The target was the cold shock-like protein CspA from Rickettsia conorii, a member of a family of small proteins that bind single-stranded nucleic acids.

Target sequence: MATNIVGKVKWYNSTKNFGFIEQDNGGKDVFVHKSAVDAAGLHSLEEGQDVIFDLEEKQGKAYAVNLRIK

The site lay mostly on its strands, which carried the aromatic residues W11, F18, F20, F31, H33 and Y63. It also included polar residues such as T15 and N17, and charged ones such as K16, D29, K58 and K61.

The binder was an antibody Fv, with these starting sequences: VH: EVQLVESGGGLVQPGGSLRLSCAASGFTISDDVMNWVRQAPGKGLEWVGEIGDSDGEITTHYAESVKGRFTISRDDSKNSLYLQMNSLKTEDTAVYYCAREPYIPGDGIPGFGGMDPWGQGTTVTVSS VL: DIVMTQTPLSLSVTPGQPASISCKSSQSRLGSDLSPLLNWVLQKPGQSPQRLIYEASNRASGVPDRFSGSGSGTDFTLKISRVEAEDVGVYYCMQLLTPSTFGQGTKLEIK

Structure prediction before any mutation:
Amino acid sequence: MATNIVGKVKWYNSTKNFGFIEQDNGGKDVFVHKSAVDAAGLHSLEEGQDVIFDLEEKQGKAYAVNLRIK
Amino acid sequence: EVQLVESGGGLVQPGGSLRLSCAASGFTISDDVMNWVRQAPGKGLEWVGEIGDSDGEITTHYAESVKGRFTISRDDSKNSLYLQMNSLKTEDTAVYYCAREPYIPGDGIPGFGGMDPWGQGTTVTVSS
Amino acid sequence: DIVMTQTPLSLSVTPGQPASISCKSSQSRLGSDLSPLLNWVLQKPGQSPQRLIYEASNRASGVPDRFSGSGSGTDFTLKISRVEAEDVGVYYCMQLLTPSTFGQGTKLEIK
């Protein structure tokens, strides 16, 4: 599990409750779901918002956990 | 067992109204995005609309072909989804399905599981 | 609206032979990847639709491993490694970005 990854919210769809984060280091876009947003104490994410997260992988799916605002 | 059962279909004249119901069991209907999808005789699947929750607010979206005529609602105490159809047209003739859009697609990992389950469908015929 | 285009619209396959169905989106947003929202649905004759593949490549519970989905961005493929008689029906790709849209369907028949 990679930790303390810096990224920028590419987009977040509040109706479907998910979005993608563009990694600053040029890696693949990282999936973020409302569950991680709620755990960070947020109700939504804005396009372009700087974030820090840990990358978790289960069954080939990579997604953001431990999400927080930079 | 997760299950959806539609009801309320029937024969109606153009300009008429009809209300479809979708009873859910095995899950809490307010936890997921719920969809109505229809299929005209001999045709493909067409999305009709969706209902979900966003930050404590119920949100709905509709296909352009039904916007202003159809209303999706939900009764959480009855664990049921509804489609109110007004100003019906012959092109609204179809089998109508309700379908769940699960937040956790089956293995305890957050994601999007497509539409699962689908109901058995209820037939609406709009004819003079 | 995102238009989902399936090819071919009809397939006639000898049992035991492979089949492949293409699904392409009209998504114009640069850099958008629909794979998290891309699904395949099978409607067998006389039945309700049923989930086959979700998130472009994940088989739903109970779906045989001869079915596989692949693709990313705007180009997606469903493959059946060895077609069986029970696979007949209409296959739809579908995307869930509101408004949700279906492909036209691909009818699979046994030759």
């Amino acid at each position: 599990m990679a930790t303390n990854i810096v990224g920028k919210v590419k987009w977040y769809n509040s109706t479907k409750n998910f979005g993608f984060i563009e990694q600053d280091n040029g890696g693949k876009d990282v999936f973020v779901h409302k569950s991680a947003v709620d755990a960070a104490g947020l109700h939504s994410l804005e396009e372009g918002q700087d974030v820090i997260f840990d990358l978790e992988e289960k069954q080939g799916k990579a997604y953001a956990v431990n999400l927080r605002i930079k | 067992e997760v299950q959806l059962v539609e009801s309320g279909g029937g024969l109606v004249q153009p300009g008429g109204s009809l209300r479809l119901s979708c009873a859910a069991s095995g899950f809490t209907i307010s936890d997921d995005v719920m969809n109505w999808v229809r299929q005209a005789p001999g045709k493909g699947l067409e999305w009709v609309g969706e209902i979900g929750d966003s930050d404590g607010e119920i949100t709905t979206h509709y296909a352009e072909s039904v916007k202003g005529r159809f209303t999706i609602s939900r009764d959480d105490s009855k664990n049921s989804l509804y489609l109110q159809m007004n100003s019906l047209k012959t092109e609204d003739t179809a089998v109508y399905y309700c379908a769940r859009e699960p937040y956790i697609p089956g293995d305890g990992i957050p994601g999007f599981g497509g539409m699962d389950p689908w109901g058995q469908g209820t037939t609406v015929t709009v004819s003079s | 609206d995102i238009v989902m285009t399936q090819t071919p619209l009809s397939l006639s396959v000898t049992p035991g032979q492979p089949a492949s169905i293409s699904c392409k989106s009209s998504q114009s947003r640069l850099g958008s990847d629909l794979s998290p929202l891309l699904n395949w649905v099978l409607q067998k004759p006389g039945q309700s639709p049923q989930r086959l593949i979700y998130e472009a490549s994940n088989r739903a519970s109970g779906v045989p491993d001869r079915f596989s989905g692949s693709g990313s961005g705007t180009d997606f493929t469903l493959k059946i490694s060895r077609v069986e008689a029970e696979d007949v029906g209409v296959y739809y790709c579908m995307q869930l970005l509101t408004p949700s849209t279906f492909g036209q369907g691909t009818k699979l028949e046994i030759k």

Binder residues carry the prefix H: or L: for the heavy or light chain and are numbered sequentially along each chain, while residues without a prefix belong to the target. All structures and all effects on binding came from computation, not from experiment. The starting design could not be placed reliably on the target. Each variant was built on, and compared with, the best design so far, called the incumbent.

## Variant 1: H:D107H

H:D107H, in CDR-H3, was expected to leave affinity about the same. It replaced a negative charge with a largely neutral ring, but neither design had a dependable pose from which to read contacts. The starting design remained the incumbent.

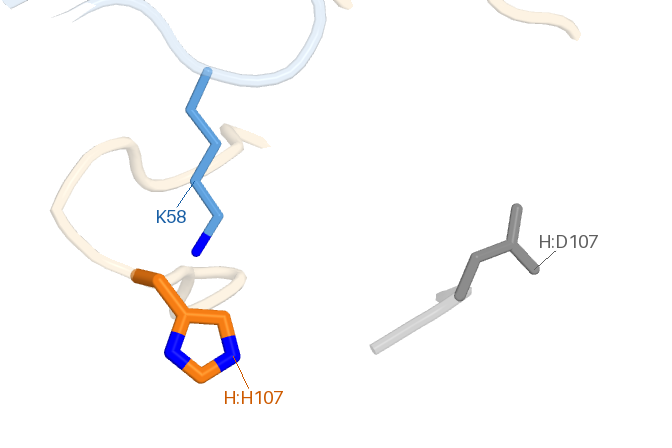
H:D107H near K58, with the old binder laid onto the new pose; in close-ups the old side chain is gray, the new one orange and target residues blue. These views use one predicted model apiece and draw its polar contacts as dashes; the discussion ignores those that don't recur across predictions.

## Variant 2: H:Y103F

The predicted effect of H:Y103F was neutral. Removing the hydroxyl from this CDR-H3 ring left the binder's placement just as uncertain, and the change was not kept.

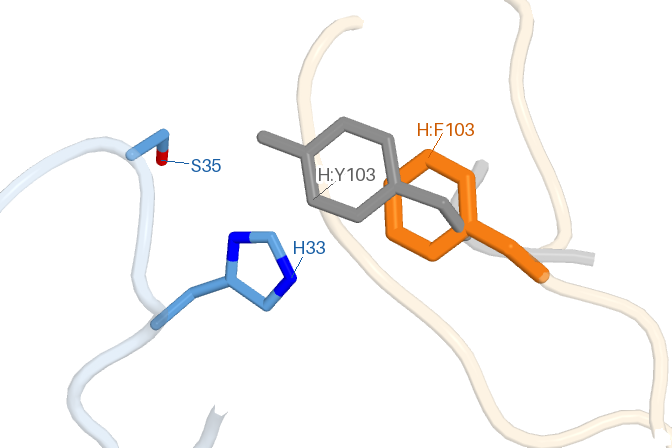
H:Y103F with H33 and S35 of the target.

## Variant 3: L:P36F

L:P36F, in CDR-L1, was computed to be favorable. A well-defined pose appeared for the first time, with the new phenylalanine resting against F20, F31, K61 and Y63. An aromatic ring can cover other rings and the hydrocarbon stem of a lysine, so it probably gave the loop a hydrophobic anchor. Losing proline's backbone constraint may also have helped. This variant became the incumbent.

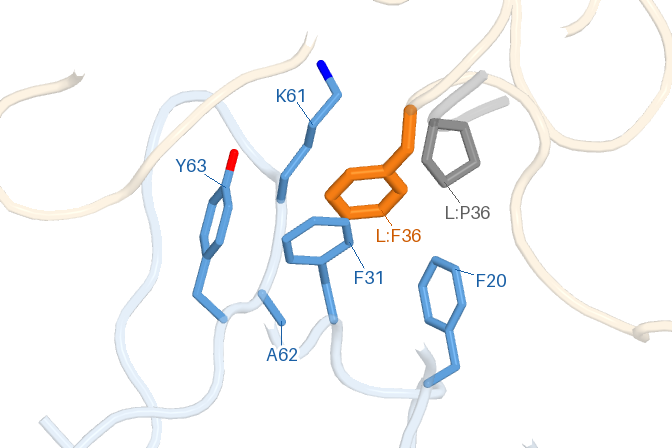
L:P36F among F20, F31, K61, A62 and Y63.

## Variant 4: H:Y103F/H:G111R/L:D33R

The variant H:Y103F/H:G111R/L:D33R was expected to be a much stronger binder. L:D33 had only grazed F20, whereas the arginine lay against K10, F20 and D29, making a salt bridge and a backbone hydrogen bond with D29. H:F103 kept the tyrosine's contact with H33 and added F18 and F31. H:R111 brushed Q59 and K61, where glycine had made no lasting contact.

Elsewhere, hydrogen bonds formed from H:E50 to N13 and from L:S32 to D29, while L:L97 left F18. Wider aromatic coverage and a better charge match near D29 were both plausible causes, but no single change could be credited. All three were carried forward.

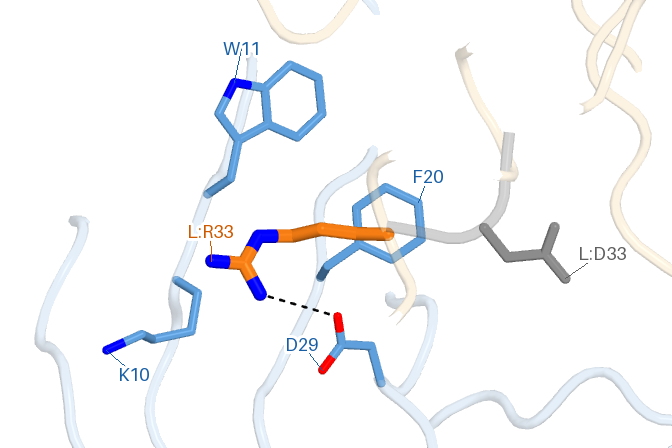
L:D33R with K10, W11, F20 and D29.

## Variant 5: H:E57G/L:G31A

H:E57G/L:G31A was expected to reduce affinity sharply. The old residues had made only glancing contacts, H:E57 with H43 and L:G31 with D29, and losing these hardly explained so large an effect. However, H:V33 also left K16, and hydrogen bonds to N13 and N17 disappeared. Glycine permits backbone shapes that other residues resist, so adding one and removing another may have disturbed the loops. The incumbent stood.

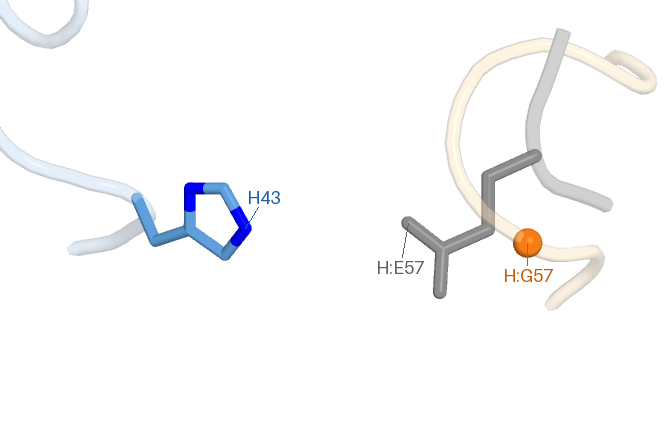
H:E57G beside the target's H43.

## Variant 6: H:P110S

With H:P110S, the predicted effect was negative. The CDR-H3 proline had pressed against F31 and K61 and made a backbone hydrogen bond to K61. In a shifted pose, serine instead touched H33 and hydrogen-bonded to S35, while the heavy chain lost contacts with N13 and K34. A small polar residue seemed a poor substitute for nonpolar bulk here, and the change was dropped.

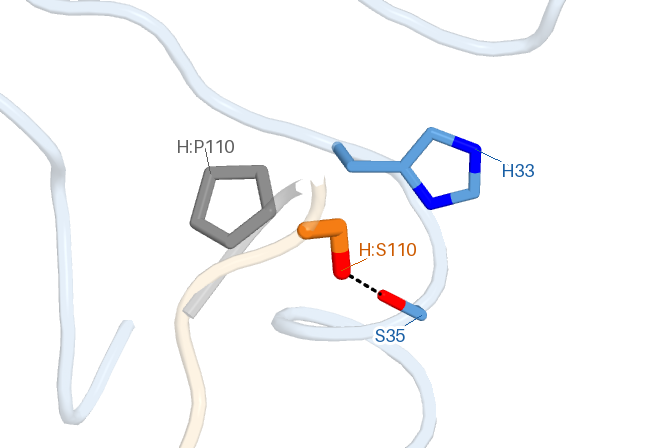
H:P110S with H33 and S35, the old binder laid onto the new pose.

## Variant 7: H:F103Y/L:F36L/L:T98P

H:F103Y/L:F36L/L:T98P was computed to be highly unfavorable, and the binder no longer had a reliable placement. In the incumbent, H:F103 had covered F18, F31 and H33, L:F36 had met F20 and K61, and L:T98 in CDR-L3 had hydrogen-bonded to W11 and N13. With three contacting loops altered at once, the damage could not be assigned to one of them. None of the changes was kept.

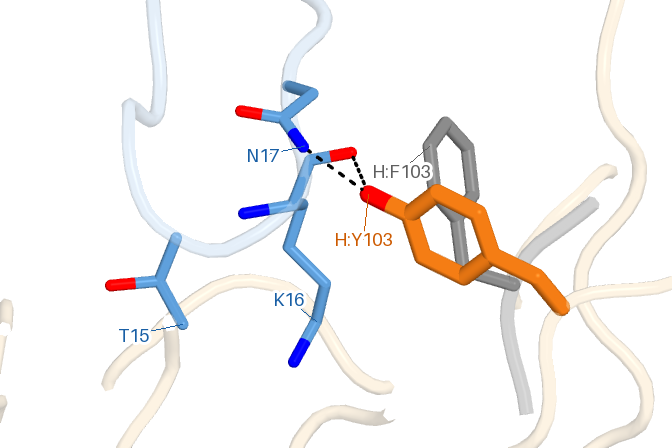
H:F103Y with T15, K16 and N17, the old binder laid onto the new pose.

## Variant 8: H:I51N/L:S32R/L:R33Y

A weaker binder was expected from H:I51N/L:S32R/L:R33Y. Position H:51 in CDR-H2 skimmed T15 with either residue. L:R32 formed a salt bridge with D29 in place of serine's backbone-mediated hydrogen bonds. L:Y33 stayed on F20 and D29, but left K10 and traded its predecessor's salt bridge for a hydrogen bond.

Nearby, L:F36 came off F20 and L:L37 off W11. Moving the positive charge along CDR-L1 thus preserved an ion pair, but poorer cover of the aromatic residues may have outweighed it. The incumbent was retained.

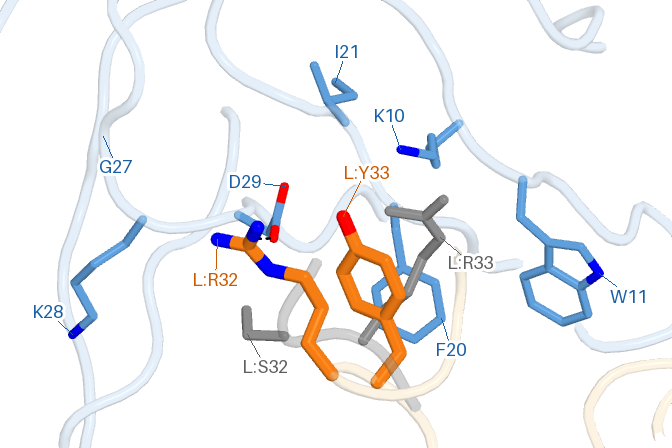
L:S32R/L:R33Y with target residues including K10, W11, F20, K28 and D29.

## Variant 9: L:E55Y

L:E55Y, in CDR-L2, was expected to reduce affinity. The glutamate had formed a salt bridge with K61. Tyrosine lay against that lysine and hydrogen-bonded to Y63, but could not balance the charge, and heavy-chain contacts with N13 and K34 were lost. An acid appeared to suit this spot better, and L:E55 stayed.

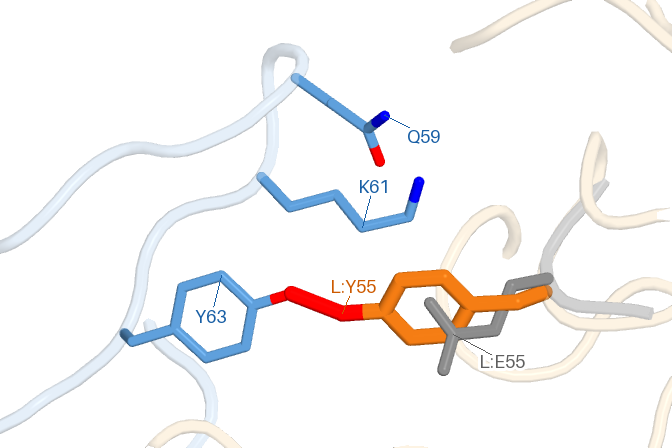
L:E55Y with Q59, K61 and Y63, the old binder laid onto the new pose.

## Variant 10: H:D53L

The CDR-H2 change H:D53L was computed to be unfavorable. Aspartate had made a backbone hydrogen bond to N17, which leucine scarcely reached. H:S54 also left K34, and L:S32 lost its hydrogen bonds with D29, although new ones formed to S14, Y63 and K10. Aspartate often stabilizes turns, so it may have held this loop in a useful shape. It was retained.

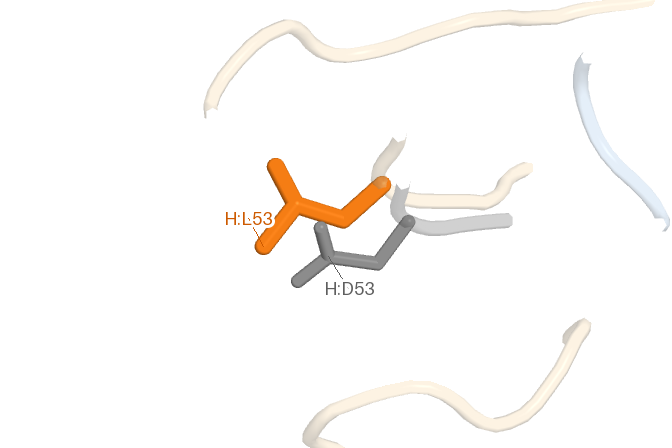
H:D53L, with no target residue close enough to be drawn.

## Variant 11: H:F103Y/H:P105L/L:T98P

H:F103Y/H:P105L/L:T98P made little predicted difference. H:Y103 kept H33 but exchanged F18 and F31 for a hydrogen bond to the K16 backbone. H:L105 lost proline's faint contact with H33, and L:P98 leaned on K16 instead of hydrogen-bonding to W11 and N13. New contacts between H:D55 and H43 may have offset the losses.

The incumbent stayed. Two of these changes had also appeared in variant 7, which cast suspicion on L:F36L in that combination, although H:P105L clouded the comparison.

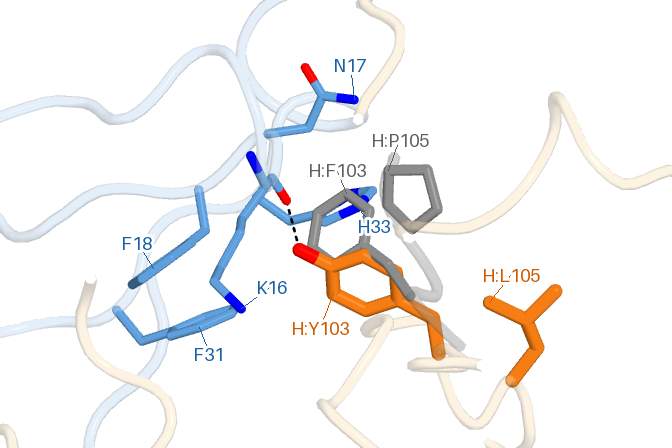
H:F103Y/H:P105L with K16, N17, F18, F31 and H33, the old binder laid onto the new pose.

## Variant 12: H:F112P

H:F112P was expected to enhance affinity. Phenylalanine had contacted both F18 and F31, and proline kept only F31, so the local contacts did not explain the gain. Elsewhere in CDR-H3, however, H:D107 settled against K58 and H:I109 against E56, while the framework residue H:H61 met T15. Proline restricts the backbone and may have favored a loop shape that fitted better overall. This variant became the incumbent.

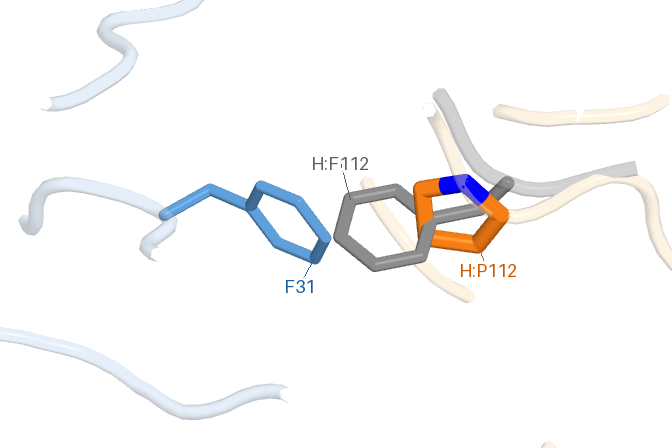
H:F112P beside F31, the old binder laid onto the new pose.

## Variant 13: H:G106D/H:P110I

For H:G106D/H:P110I, the predicted effect was slightly positive. Glycine had made no consistent contact, and the aspartate just reached K58, an opposite charge. Isoleucine rested on H33, as H:P110 had come to do in the incumbent, and unlike the earlier serine it kept the position nonpolar. H:R111 gained a hydrogen bond to Y63, and H:I109 took over from H:D107 in packing against K58. The small gain could not be divided between the two changes, and both were carried forward.

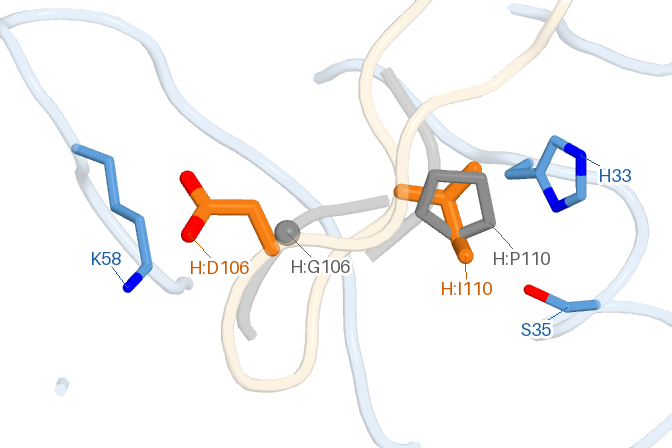
H:G106D/H:P110I with H33, S35 and K58.

## Variant 14: H:D107W

H:D107W was computed to be roughly neutral. The aspartate's salt bridge with K58 gave way to a backbone hydrogen bond to the same residue, while H:E50 gained contact with K16 and H:E57 with H43. Either the salt bridge contributed little or these contacts compensated for it. The incumbent was unchanged.

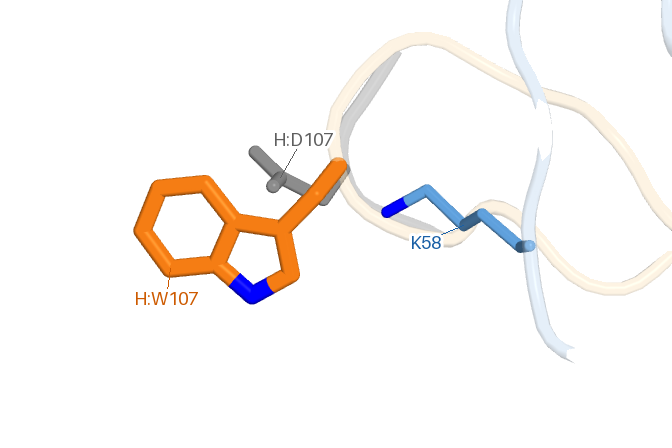
H:D107W beside K58.

## Variant 15: H:S54D/L:L30R

The H:S54D/L:L30R variant was expected to be a weaker binder. H:S54 had hydrogen-bonded to N17, but the aspartate turned to S14, and neighboring H:D53 lost its own bond to N17. L:L30 had lightly touched D29, whereas arginine found no steady partner. Releasing N17 was a plausible cause, echoing variant 10, though the light-chain change could also have mattered. Neither was kept.

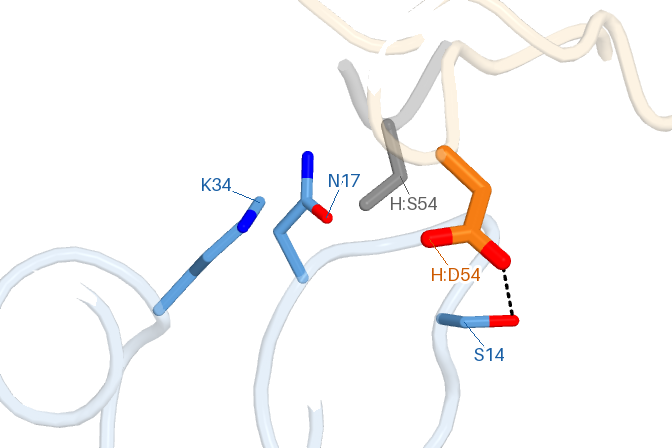
H:S54D with S14, N17 and K34.

## Variant 16: L:R33A/L:F36L/L:L37M

L:R33A/L:F36L/L:L37M left predicted affinity about where it was. L:A33 kept F20 but lost both the salt bridge with D29 and arginine's close approach to the positive K10, an attraction and a repulsion that may have partly cancelled. L:L36 reached the same residues as phenylalanine, namely F20, F31, K61 and Y63. L:M37 held F18 but let go of F20.

In this setting, unlike that of variant 7, a design with leucine at L:36 held up, suggesting that hydrophobic bulk could serve without a ring. The incumbent remained.

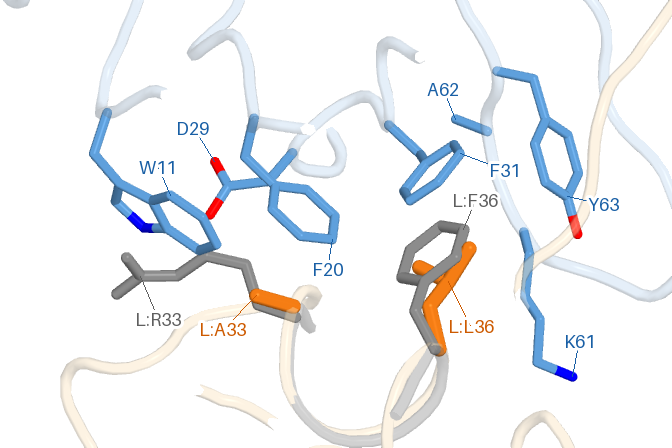
L:R33A/L:F36L with W11, F20, D29, F31, K61, A62 and Y63.

## Variant 17: H:F103Y

On its own, H:F103Y had no appreciable predicted effect. Tyrosine preserved the contacts with F18 and H33 and added K16 and F31, while H:D107 drew close to the like-charged E56 and L:S32 lost a hydrogen bond to D29. Either ring seemed adequate, which hinted that the gain in variant 4 owed more to its other changes or to the combination. Phenylalanine stayed.

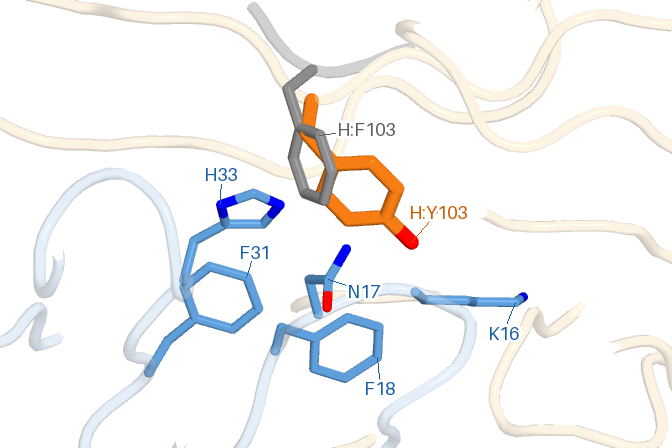
H:F103Y with K16, N17, F18, F31 and H33.

## Variant 18: H:F103K

The predicted effect of H:F103K was strongly negative. Lysine abandoned F18 and H33 and only brushed T15 and N17. The pose shifted, and both H:D53 and H:S54 lost their hydrogen bonds to N17. A flexible, charged side chain is costly to bury and probably could not replace a flat ring on this aromatic surface. The change was discarded.

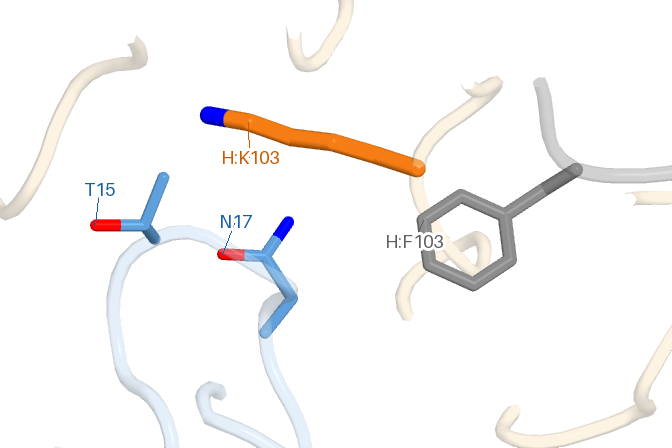
H:F103K with T15 and N17, the old binder laid onto the new pose.

## Variant 19: L:R33N

L:R33N was expected to bind about as well as the incumbent. Asparagine made only marginal contact with F20 and D29, giving up arginine's packing and salt bridge but also its proximity to K10. Meanwhile L:G31 gained a backbone hydrogen bond to K10, and L:S32 met W11. As in variant 16, the salt bridge appeared dispensable. The change was not adopted.

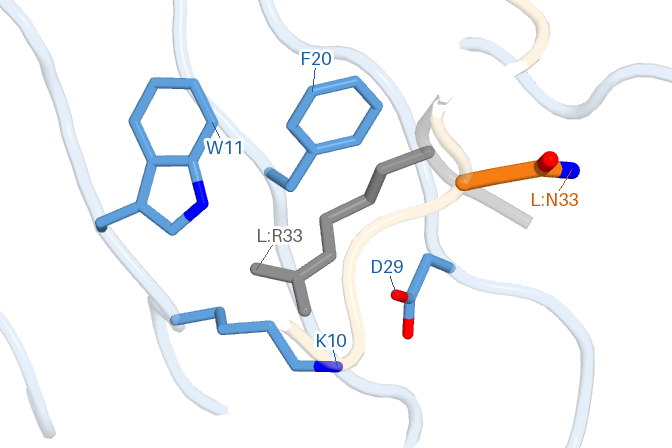
L:R33N with K10, W11, F20 and D29.

## The final design and what the target favored

The best design was variant 13, which carried H:Y103F/H:G106D/H:P110I/H:G111R/H:F112P/L:D33R/L:P36F. It had a confidently modelled interface and was expected to be a far stronger binder than the starting design.

Final sequences: VH: EVQLVESGGGLVQPGGSLRLSCAASGFTISDDVMNWVRQAPGKGLEWVGEIGDSDGEITTHYAESVKGRFTISRDDSKNSLYLQMNSLKTEDTAVYYCAREPFIPDDGIIRPGGMDPWGQGTTVTVSS VL: DIVMTQTPLSLSVTPGQPASISCKSSQSRLGSRLSFLLNWVLQKPGQSPQRLIYEASNRASGVPDRFSGSGSGTDFTLKISRVEAEDVGVYYCMQLLTPSTFGQGTKLEIK

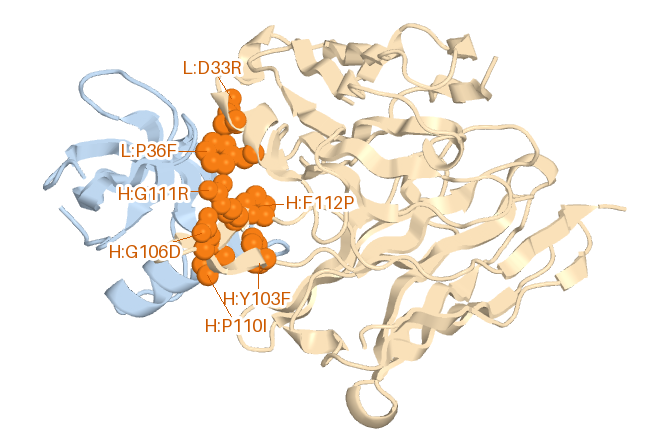
The whole final complex, with the target pale blue, the binder pale orange and side chains that differ from the start as orange spheres.

Above all, the predictions favored nonpolar cover for the target's aromatic face. That meant a bulky hydrophobic residue at L:36 against F20, F31, K61 and Y63, with phenylalanine the safer choice, and phenylalanine or tyrosine at H:103 over F18 and H33. Proline was preferred to phenylalanine at H:112 beside F31, and H:110 accommodated proline or isoleucine.

Around this core, the predictions favored glutamate at L:55 near K61, and short polar residues, H:D53 and H:S54, hydrogen-bonded to N17. The final model also paired H:E50 and H:E101 with K16 and placed H:R111 against K58 and Y63, though none of these was tested alone. L:33 and H:107 tolerated quite different side chains despite their salt bridges.

The changes to avoid, by these predictions, were lysine at H:103, serine at H:110, tyrosine at L:55 and leucine at H:53. Combinations that added and removed loop glycines, loosened the hold on N17 or drew CDR-L1 off the aromatic residues were disfavored as well.